Researcher: Which surface of the target does this nanobody cover? The target is a lactococcin 972 family bacteriocin from Streptomyces noursei.

Target sequence: MATFDEGSGPLARVSVGGGTWNYGTSKDGLYKKCYSNYIHTTKKHSASVAIGSKTNKDVKGPDVWANASSTNGWGYKCNAYWGIY

Starting nanobody: EVQLQASGGGLVQAGGSLRLSCAASGSSSRITSAAWYRQSPGKERELVAKSVNGSTSYADSVKGRFTISNDAAKNTVDLQMNSLKPEDTAVYYCNAWLARFTERGGSATYVWGQGTQVTVSS

Predicted structure:
């Protein structure tokens, strides 16, 4: 399998669901880091990631960043999520 | 399963044009951010063009000749290549974030398409 993800840039900050979502991939040593950060000023909210079987989720109250990340091999697909309650 | 399909490669004479297309499969996922890369034999893959939330950027070697565009209606990201040169010969790859949104949340997944060969003859 050829590795095509080397040097992938993260997405810029985007406005979704009334909040701000920042997600992407980056290098973490020899591994691929998958991340999702979300903040909503008035609602309870979450950010989460899945990269292969590796997952992470963070849930916060209003006006506090939820930050989730995990790492895996470069062959795994990064999935990022946000949510509001 | 969501995938990207790159197409539009082929053989063209120098000075000619080609349009590459990167299409997302899957009924509810949208391309939100995408890039085109290329790789010539014996060289590292290089970024050619990038589109992030409507903002575009290009490698110096292609500025003024290549145009990246995002077509939300077709759910594609295209690379219009004009004034092609033999040094543009490469396998071209696209990648993108594919997103799905609901009123209470959303997701995005980062995927690569298969390569498409572009050959520019002198």
């Amino acid at each position: 399998m050829a590795t095509f993800d080397e040097g992938s840039g993260p997405l810029a900050r985007v406005s979704v669901g009334g909040g701000t979502w920042n997600y992407g991939t980056s290098k973490d040593g020899l591994y691929k880091k998958c991340y999702s950060n979300y903040i909503h000023t008035t609602k309870k909210h979450s950010a989460s990631v899945a990269i292969g079987s590796k997952t992470n989720k963070d849930v916060k109250g209003p006006d506090v960043w939820a930050n989730a990340s995990s790492t895996n091999g470069w062959g795994y697909k990064c999935n990022a999520y946000w949510g509001i309650y | 399963e969501v995938q990207l399909q790159a197409s539009g490669g082929g053989l063209v004479q120098a000075g000619g044009s080609l349009r590459l297309s990167c299409a997302a499969s899957g009924s509810s996922s949208r391309i939100t951010s995408a890039a085109w890369y290329r790789q010539s034999p014996g060289k590292e893959r290089e970024l050619v063009a990038k589109s992030v939330n409507g903002s575009t950027s290009y490698a110096d070697s292609v500025k003024g000749r290549f145009t990246i565009s995002n077509d939300a209606a077709k759910n594609t990201v295209d690379l219009q290549m004009n004034s092609l040169k033999p040094e543009d010969t490469a396998v071209y790859y696209c990648n993108a974030w594919l997103a799905r949104f609901t009123e209470r949340g959303g997701s995005a997944t980062y995927v690569w398409g298969q390569g498409t060969q572009v050959t520019v003859s002198s």

Modeller: It covers a patch of strands rich in aromatic side chains. The binder's CDR3 loop runs alongside target residues Cys78 to Ile84, pairing backbone to backbone, and reaches across to the target's Val16, Trp21 and Tyr23. Numbering is sequential along each chain, with no antibody scheme. All the structures and binding effects here are computed, not measured.

Researcher: The starting nanobody is our working design. Its Gly105 grazes target Trp82 and Gly83, and its Thr109 hydrogen-bonds to target Asn79 and the Cys78 backbone. If G105Y+T109D were made, would binding suffer?

Modeller: Yes, predicted binding would suffer, so the pair is dropped. No reliable bound arrangement emerges. Aspartate may disturb threonine's hydrogen bonds, but this trial cannot separate the two replacements.

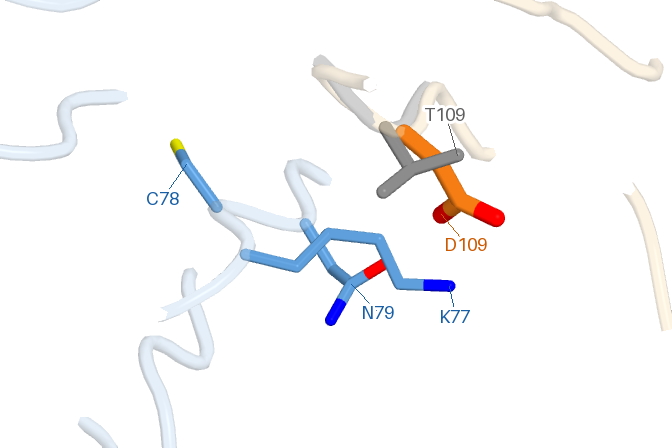
T109D beside target Lys77, Cys78 and Asn79, with the old side chain gray, the new one orange and target residues blue. In every panel, a dashed line is a polar contact in that particular model; a bond that most other predictions lack is treated as absent in the text.

Researcher: Take binder Gly105 alone, with its light touch on target Trp82 and Gly83. Does the G105P variant bind less or more avidly than the working design?

Modeller: Far less avidly, by prediction, and glycine stays. The complex is too uncertain to read contacts from. Proline restricts the backbone, which may prevent the loop from lining up with the target strand.

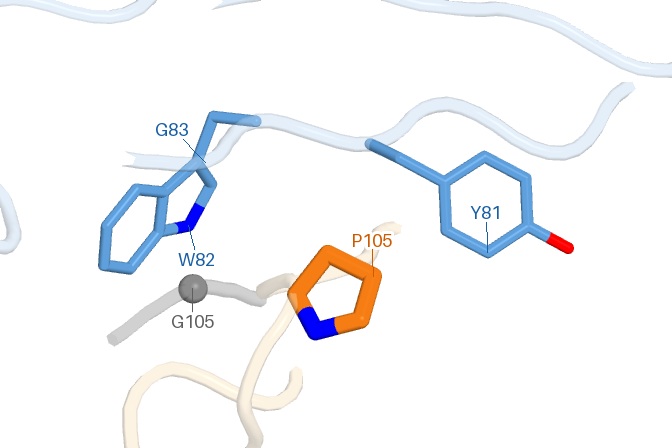
G105P with target Tyr81, Trp82 and Gly83.

Researcher: Binder Arg104 rests against target Ile84, and their backbones share a hydrogen bond. Tell me whether R104F affects binding.

Modeller: It doesn't appear to in the prediction, so we keep arginine. Phenylalanine retains the backbone bond without the packing, and binder Asn53 gains a hydrogen bond to the target's Arg13 backbone. Position 104 probably contributes mainly through its main chain.

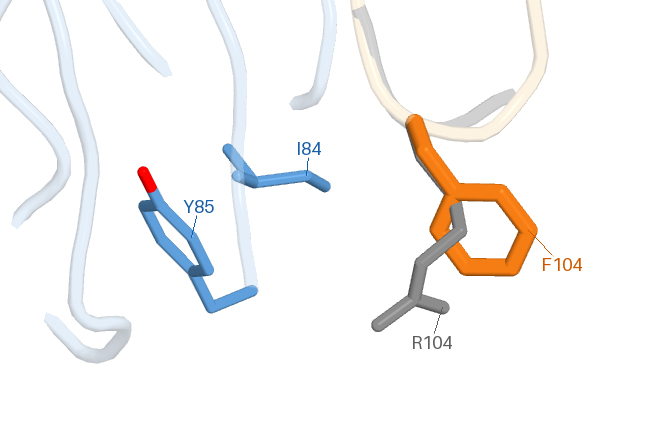
R104F near target Ile84 and Tyr85.

Researcher: Binder Ser33, in CDR1, brushes target Leu11, while binder Tyr110, in CDR3, pairs with the backbone of target Cys78. Will S33T+Y110N let the binder engage more strongly?

Modeller: Yes, more strongly as modelled, and this becomes the working design. Thr33 sits against target Pro10, and Asn110 keeps the backbone bond. Binder Asn95 also meets Pro10, and binder Thr109 meets target Lys77. Threonine's extra methyl group and a smaller residue at 110 may help the target loop around Pro10 settle closer, though neither replacement can be credited alone.

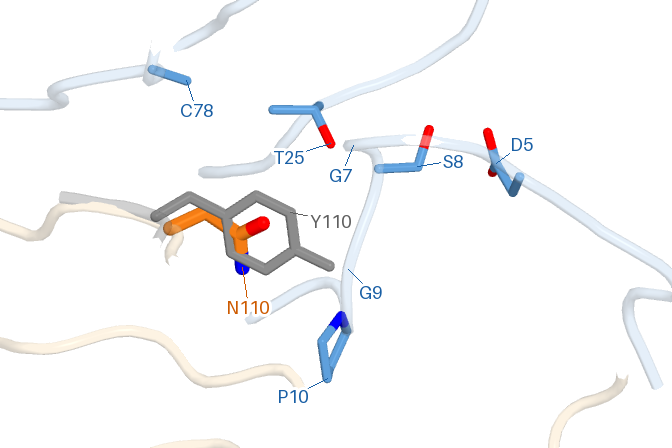
Y110N among target residues including Ser8, Pro10, Thr25 and Cys78.

Researcher: Binder Gly105 still just skims target Trp82 and Gly83. I'm worried G105Y on its own might wreck binding. Should I be?

Modeller: No, it seems to leave predicted binding alone, and it isn't adopted. Tyrosine skims the same residues, adding little contact for its size. That points toward T109D as the trouble in the earlier pair, although the working design has changed since.

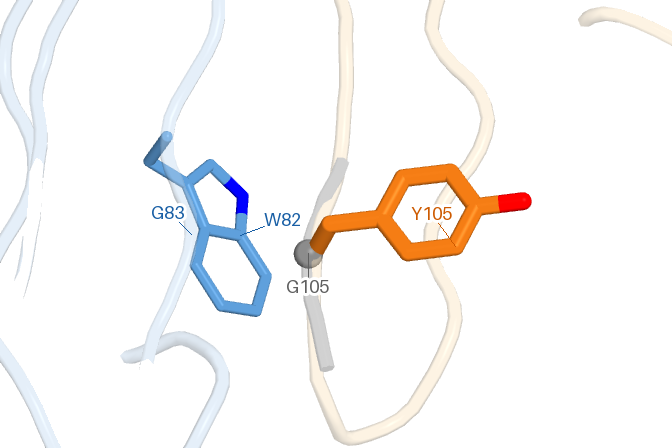
G105Y next to target Trp82 and Gly83.

Researcher: Binder Gly106 and Asn110 make backbone hydrogen bonds with target Trp82 and Cys78, respectively. If G106M+N110D were made, would binding suffer?

Modeller: Yes, it is predicted to suffer badly, and both are discarded. There is no dependable placement on the target to inspect. Methionine might crowd the paired strands, or aspartate's charge might be poorly accommodated, but the cause is unresolved.

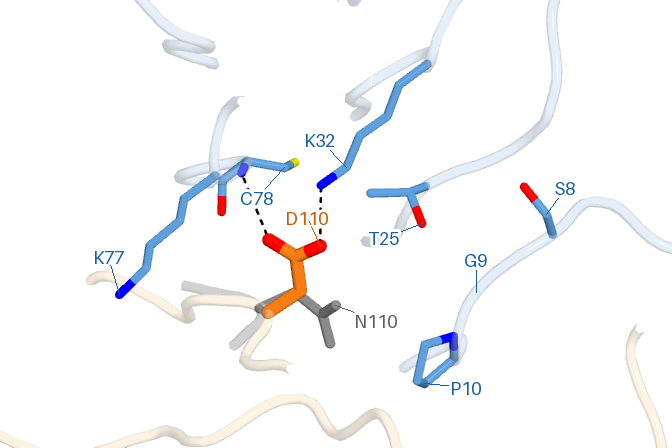
N110D with target residues including Pro10, Thr25, Lys32, Lys77 and Cys78.

Researcher: Binder Asn53, in CDR2, lightly contacts target Arg13 and Val14, much as binder Gly105 does target Trp82 and Gly83. Would you tell me whether N53D+G105Y binds less or more avidly?

Modeller: About equally avidly, as computed, so the working design stands. Asp53 has no lasting contact, and Tyr105 remains marginal. Binder Arg104 now leans on target Ile84, and binder Trp112 on target Glu6, without evident net benefit.

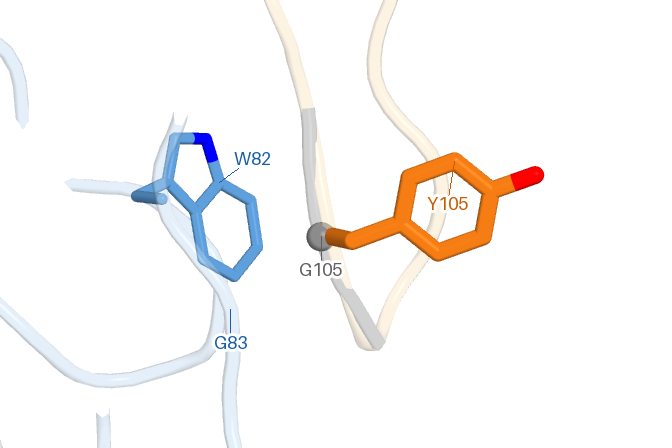
G105Y alongside target Trp82 and Gly83.

Researcher: Binder Trp97, in CDR3, lies against target Pro10, Tyr23, Gly24, Thr25 and Cys78, and hydrogen-bonds to the Pro10 backbone. Tell me whether W97F affects binding.

Modeller: It isn't predicted to, and tryptophan stays. Phenylalanine covers the same residues but lacks the ring NH for that hydrogen bond. Meanwhile binder Thr33 gains packing and a hydrogen bond to the backbone at target Leu11. Aromatic coverage may be what matters here, or the new contacts may compensate.

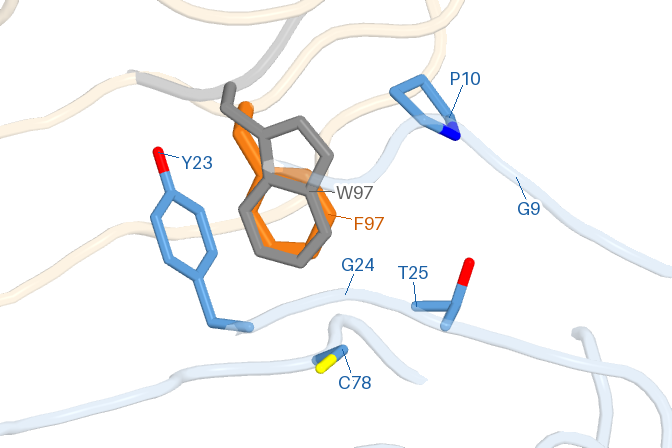
W97F against target Gly9, Pro10, Tyr23, Gly24, Thr25 and Cys78.

Researcher: Binder Arg30, in CDR1, has no consistent contact with the target. Will R30K let the binder engage more strongly?

Modeller: No, about as strongly in the prediction, so it is left out. Lysine keeps the positive charge and likewise finds no partner, which probably explains the result. Binder Trp112 picks up target Phe4, while binder Asn95 loses its packing and Trp97 its hydrogen bond at target Pro10.

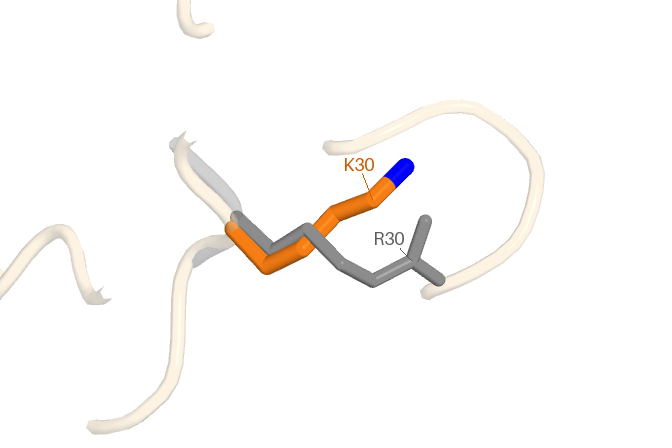
R30K, with no target residue close enough to be drawn.

Researcher: Binder Thr32, also in CDR1, only grazes target Tyr23 in the working design. I'm worried T32W might wreck binding. Should I be?

Modeller: No, modelled binding is about the same, and we retain threonine. Tryptophan reaches target Val14 and hydrogen-bonds to Tyr23. Those contacts look useful and don't explain the lack of gain; perhaps accommodating the large ring has a cost.

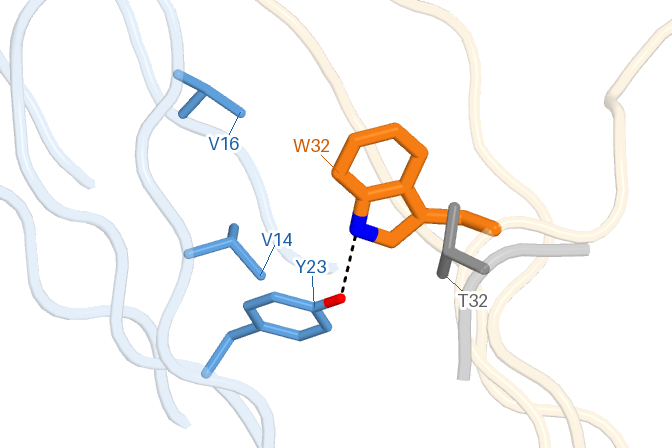
T32W with target Val14, Val16 and Tyr23.

Researcher: Binder Ala59, in CDR2, makes no sustained target contact. If A59M were made, would binding suffer?

Modeller: No, it is expected to hold steady, and alanine remains. Methionine finds no stable contact either, so the position seems peripheral. Binder Asn95's packing and Trp97's hydrogen bond at target Pro10 drop out again, suggesting that neither is essential.

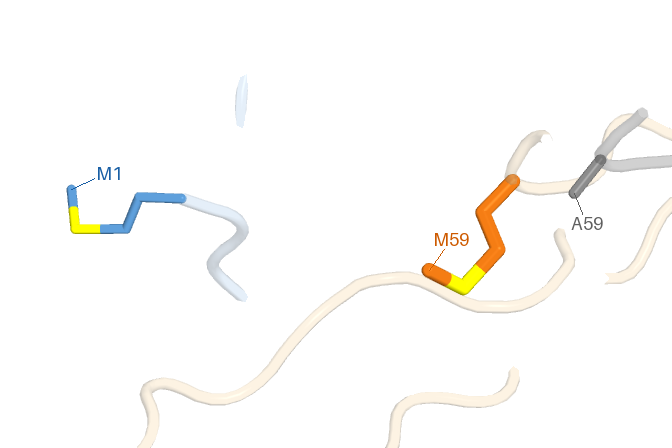
A59M near target Met1.

Researcher: Back to binder Asn53, at the fringe of target Arg13 and Val14. May I ask whether N53Y binds less or more avidly than the working design?

Modeller: More avidly, by prediction, so it joins S33T+Y110N in the working design. Tyrosine lies against target Val14 and hydrogen-bonds to target Tyr23, although the same Pro10 contacts of binder Asn95 and Trp97 lapse. A ring tipped with a hydroxyl suits a nonpolar spot beside a polar partner. T32W reaches those residues too, without benefit, so position 53 may offer a better approach to them.

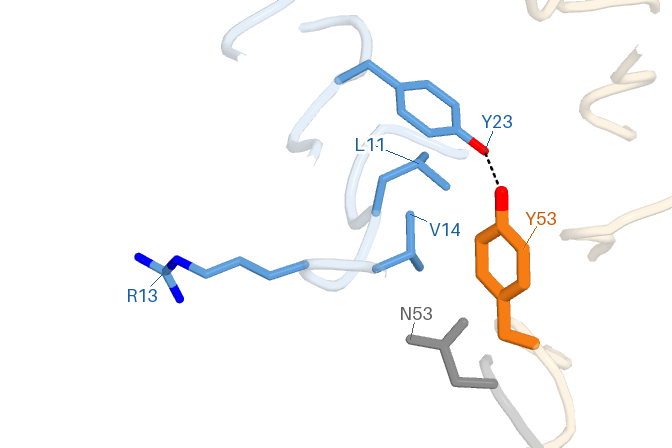
N53Y beside target Leu11, Arg13, Val14 and Tyr23.

Researcher: Binder Ala108, in CDR3, nestles against target Trp21 and Tyr23 and pairs with the backbone of target Ala80. Tell me whether A108W affects binding.

Modeller: It seems to: predicted binding weakens sharply, and the replacement is rejected. No trustworthy complex results. The likely reason is that a space suited to a methyl group cannot hold tryptophan without forcing the backbones apart.

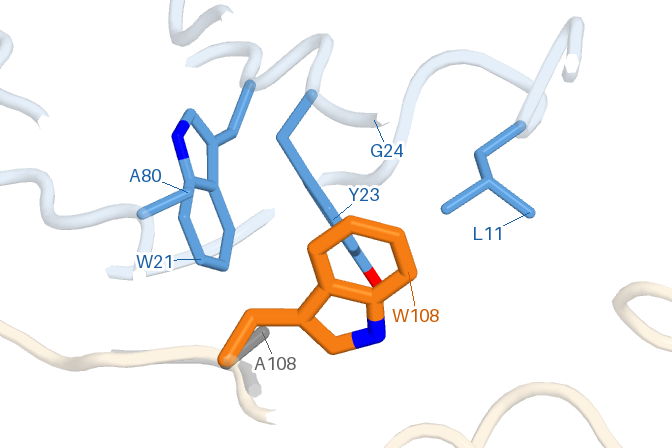
A108W among target Leu11, Trp21, Tyr23, Gly24 and Ala80.

Researcher: Binder Arg104 has its backbone bond to target Ile84, and binder Gly105 brushes target Trp82 and Gly83. Will R104E+G105R make the binder engage more strongly?

Modeller: No, about as strongly as computed, so neither is carried forward. Glu104 keeps the bond and rests on Ile84, while Arg105 only skims target Trp82, Gly83 and Ile84. Position 104 accepts positive, negative and aromatic side chains, which fits a role based on its backbone.

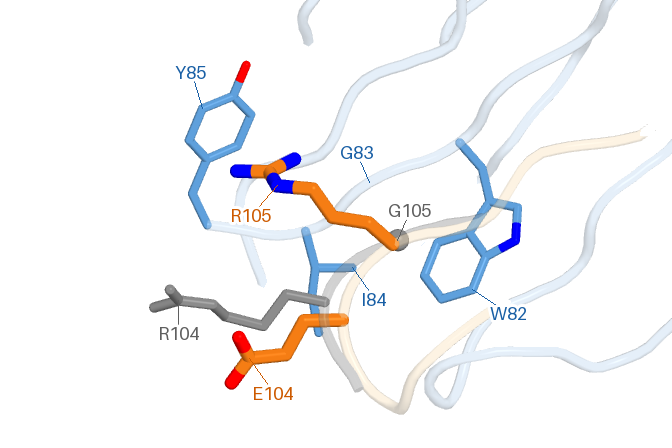
R104E+G105R with target Trp82, Gly83, Ile84 and Tyr85.

Researcher: Consider binder Ala108 again, against target Trp21 and Tyr23 and bonded to target Ala80. I'm worried A108N might wreck binding. Should I be?

Modeller: Yes, binding is predicted to worsen, so alanine stays. Asparagine preserves those contacts and adds a hydrogen bond to Tyr23. In the binder framework, Tyr37 meets target Phe4 and Arg45 forms a salt bridge with target Glu6. However, binder Phe101 loses target Trp82. Even modest extra bulk may shift the loop, and burying a polar amide may cost more than its hydrogen bond returns.

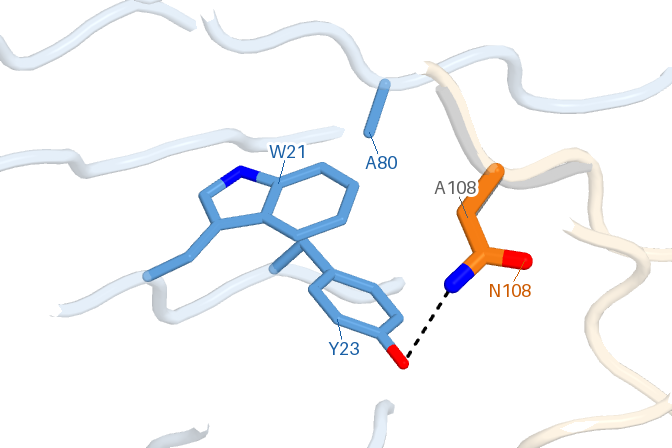
A108N against target Trp21, Tyr23 and Ala80.

Researcher: Binder Glu103, in CDR3, makes only glancing contact with target Ile84. If E103W were made, would binding suffer?

Modeller: No, modelled binding would hold steady, and the working design is unchanged. Tryptophan's contact with Ile84 is just as faint. There is probably too little target surface within reach for a large ring to cover.

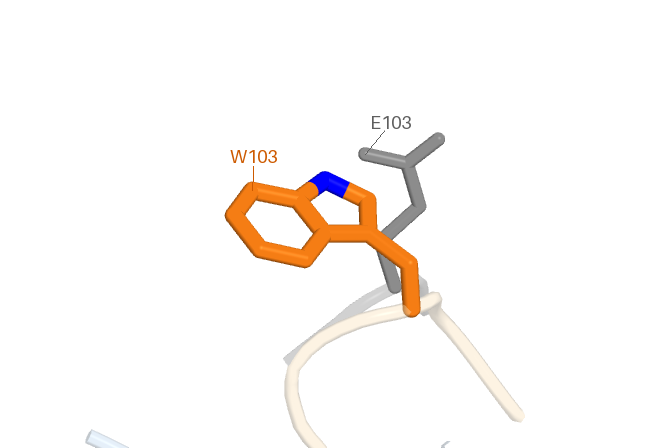
E103W, with no target residue near enough to be shown.

Researcher: Binder Gly106 and Asn110 still pair with the backbones of target Trp82 and Cys78. Does G106M+N110P bind less or more avidly?

Modeller: Far less avidly in the prediction, so both are set aside. Met106 keeps its backbone bond and covers target Val16, Trp21 and Trp82, exactly the residues binder Phe101 now loses. Pro110 touches Cys78 but loses the backbone bond, consistent with proline having no NH to donate, while binder Thr109 gains a bond to that backbone. Displacing Phe101 and interrupting the pairing could each hurt, and neither replacement is tested alone.

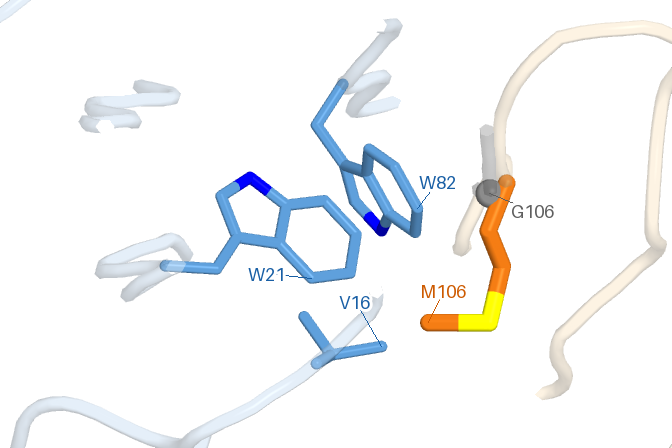
G106M with target Val16, Trp21 and Trp82.

Researcher: Binder Lys50, in CDR2, has no regular partner on the target. Tell me whether K50S affects binding.

Modeller: It doesn't appear to, as modelled, and lysine is kept. Serine has no regular partner either, so length and charge here seem to matter little.

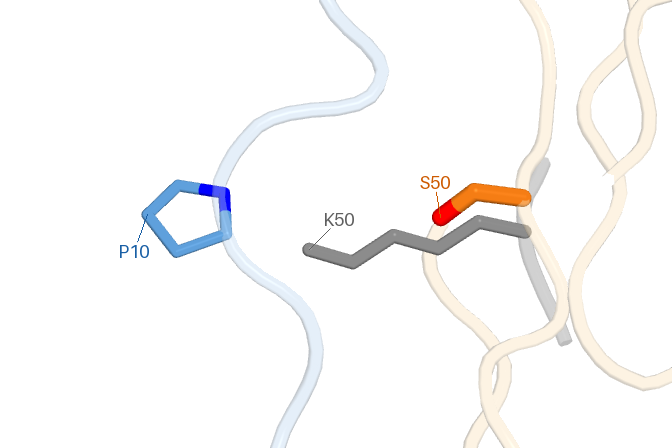
K50S near target Pro10.

Researcher: Which design comes out best overall?

Modeller: The one carrying S33T+N53Y+Y110N. It is predicted to bind far better than the starting nanobody, with moderate confidence in the modelled interface.

Final sequence: EVQLQASGGGLVQAGGSLRLSCAASGSSSRITTAAWYRQSPGKERELVAKSVYGSTSYADSVKGRFTISNDAAKNTVDLQMNSLKPEDTAVYYCNAWLARFTERGGSATNVWGQGTQVTVSS

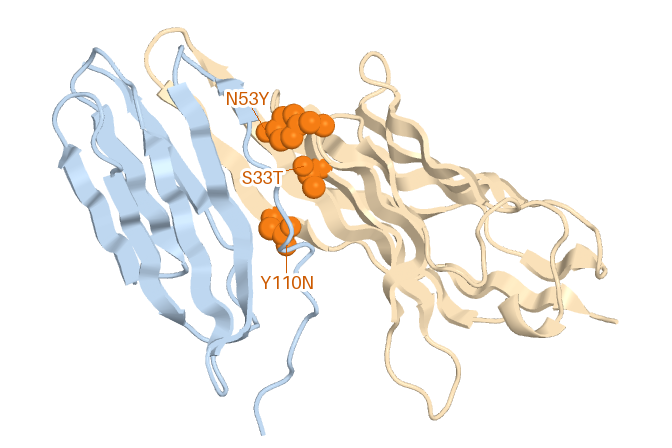
The whole final complex, with the target pale blue, the binder pale orange and the side chains changed by S33T+N53Y+Y110N as orange spheres.

Researcher: So what does this target want from a binder?

Modeller: The predictions favor a CDR3 that pairs with the target strand, joining the backbones of binder positions 104, 106, 108 and 110 to target Ile84, Trp82, Ala80 and Cys78. They favor keeping the binder's small Ala108, and probably its Gly106 and Thr109, the latter hydrogen-bonding to target Asn79.

Beside that strand, they favor aromatic binder side chains: tryptophan or phenylalanine at 97 over target Tyr23 to Thr25, Phe101 over target Val16, Trp21 and Trp82, and tyrosine at 53 reaching target Val14 and Tyr23. Binder Thr33 and Asn110 are favored as a pair.

In the binder, they argue against proline at 105, larger residues at 108, methionine at 106 combined with aspartate or proline at 110, and probably aspartate at 109. The replacements tried at 30, 32, 50, 59, 103 and 104 bring no clear predicted gain, even where they add contacts.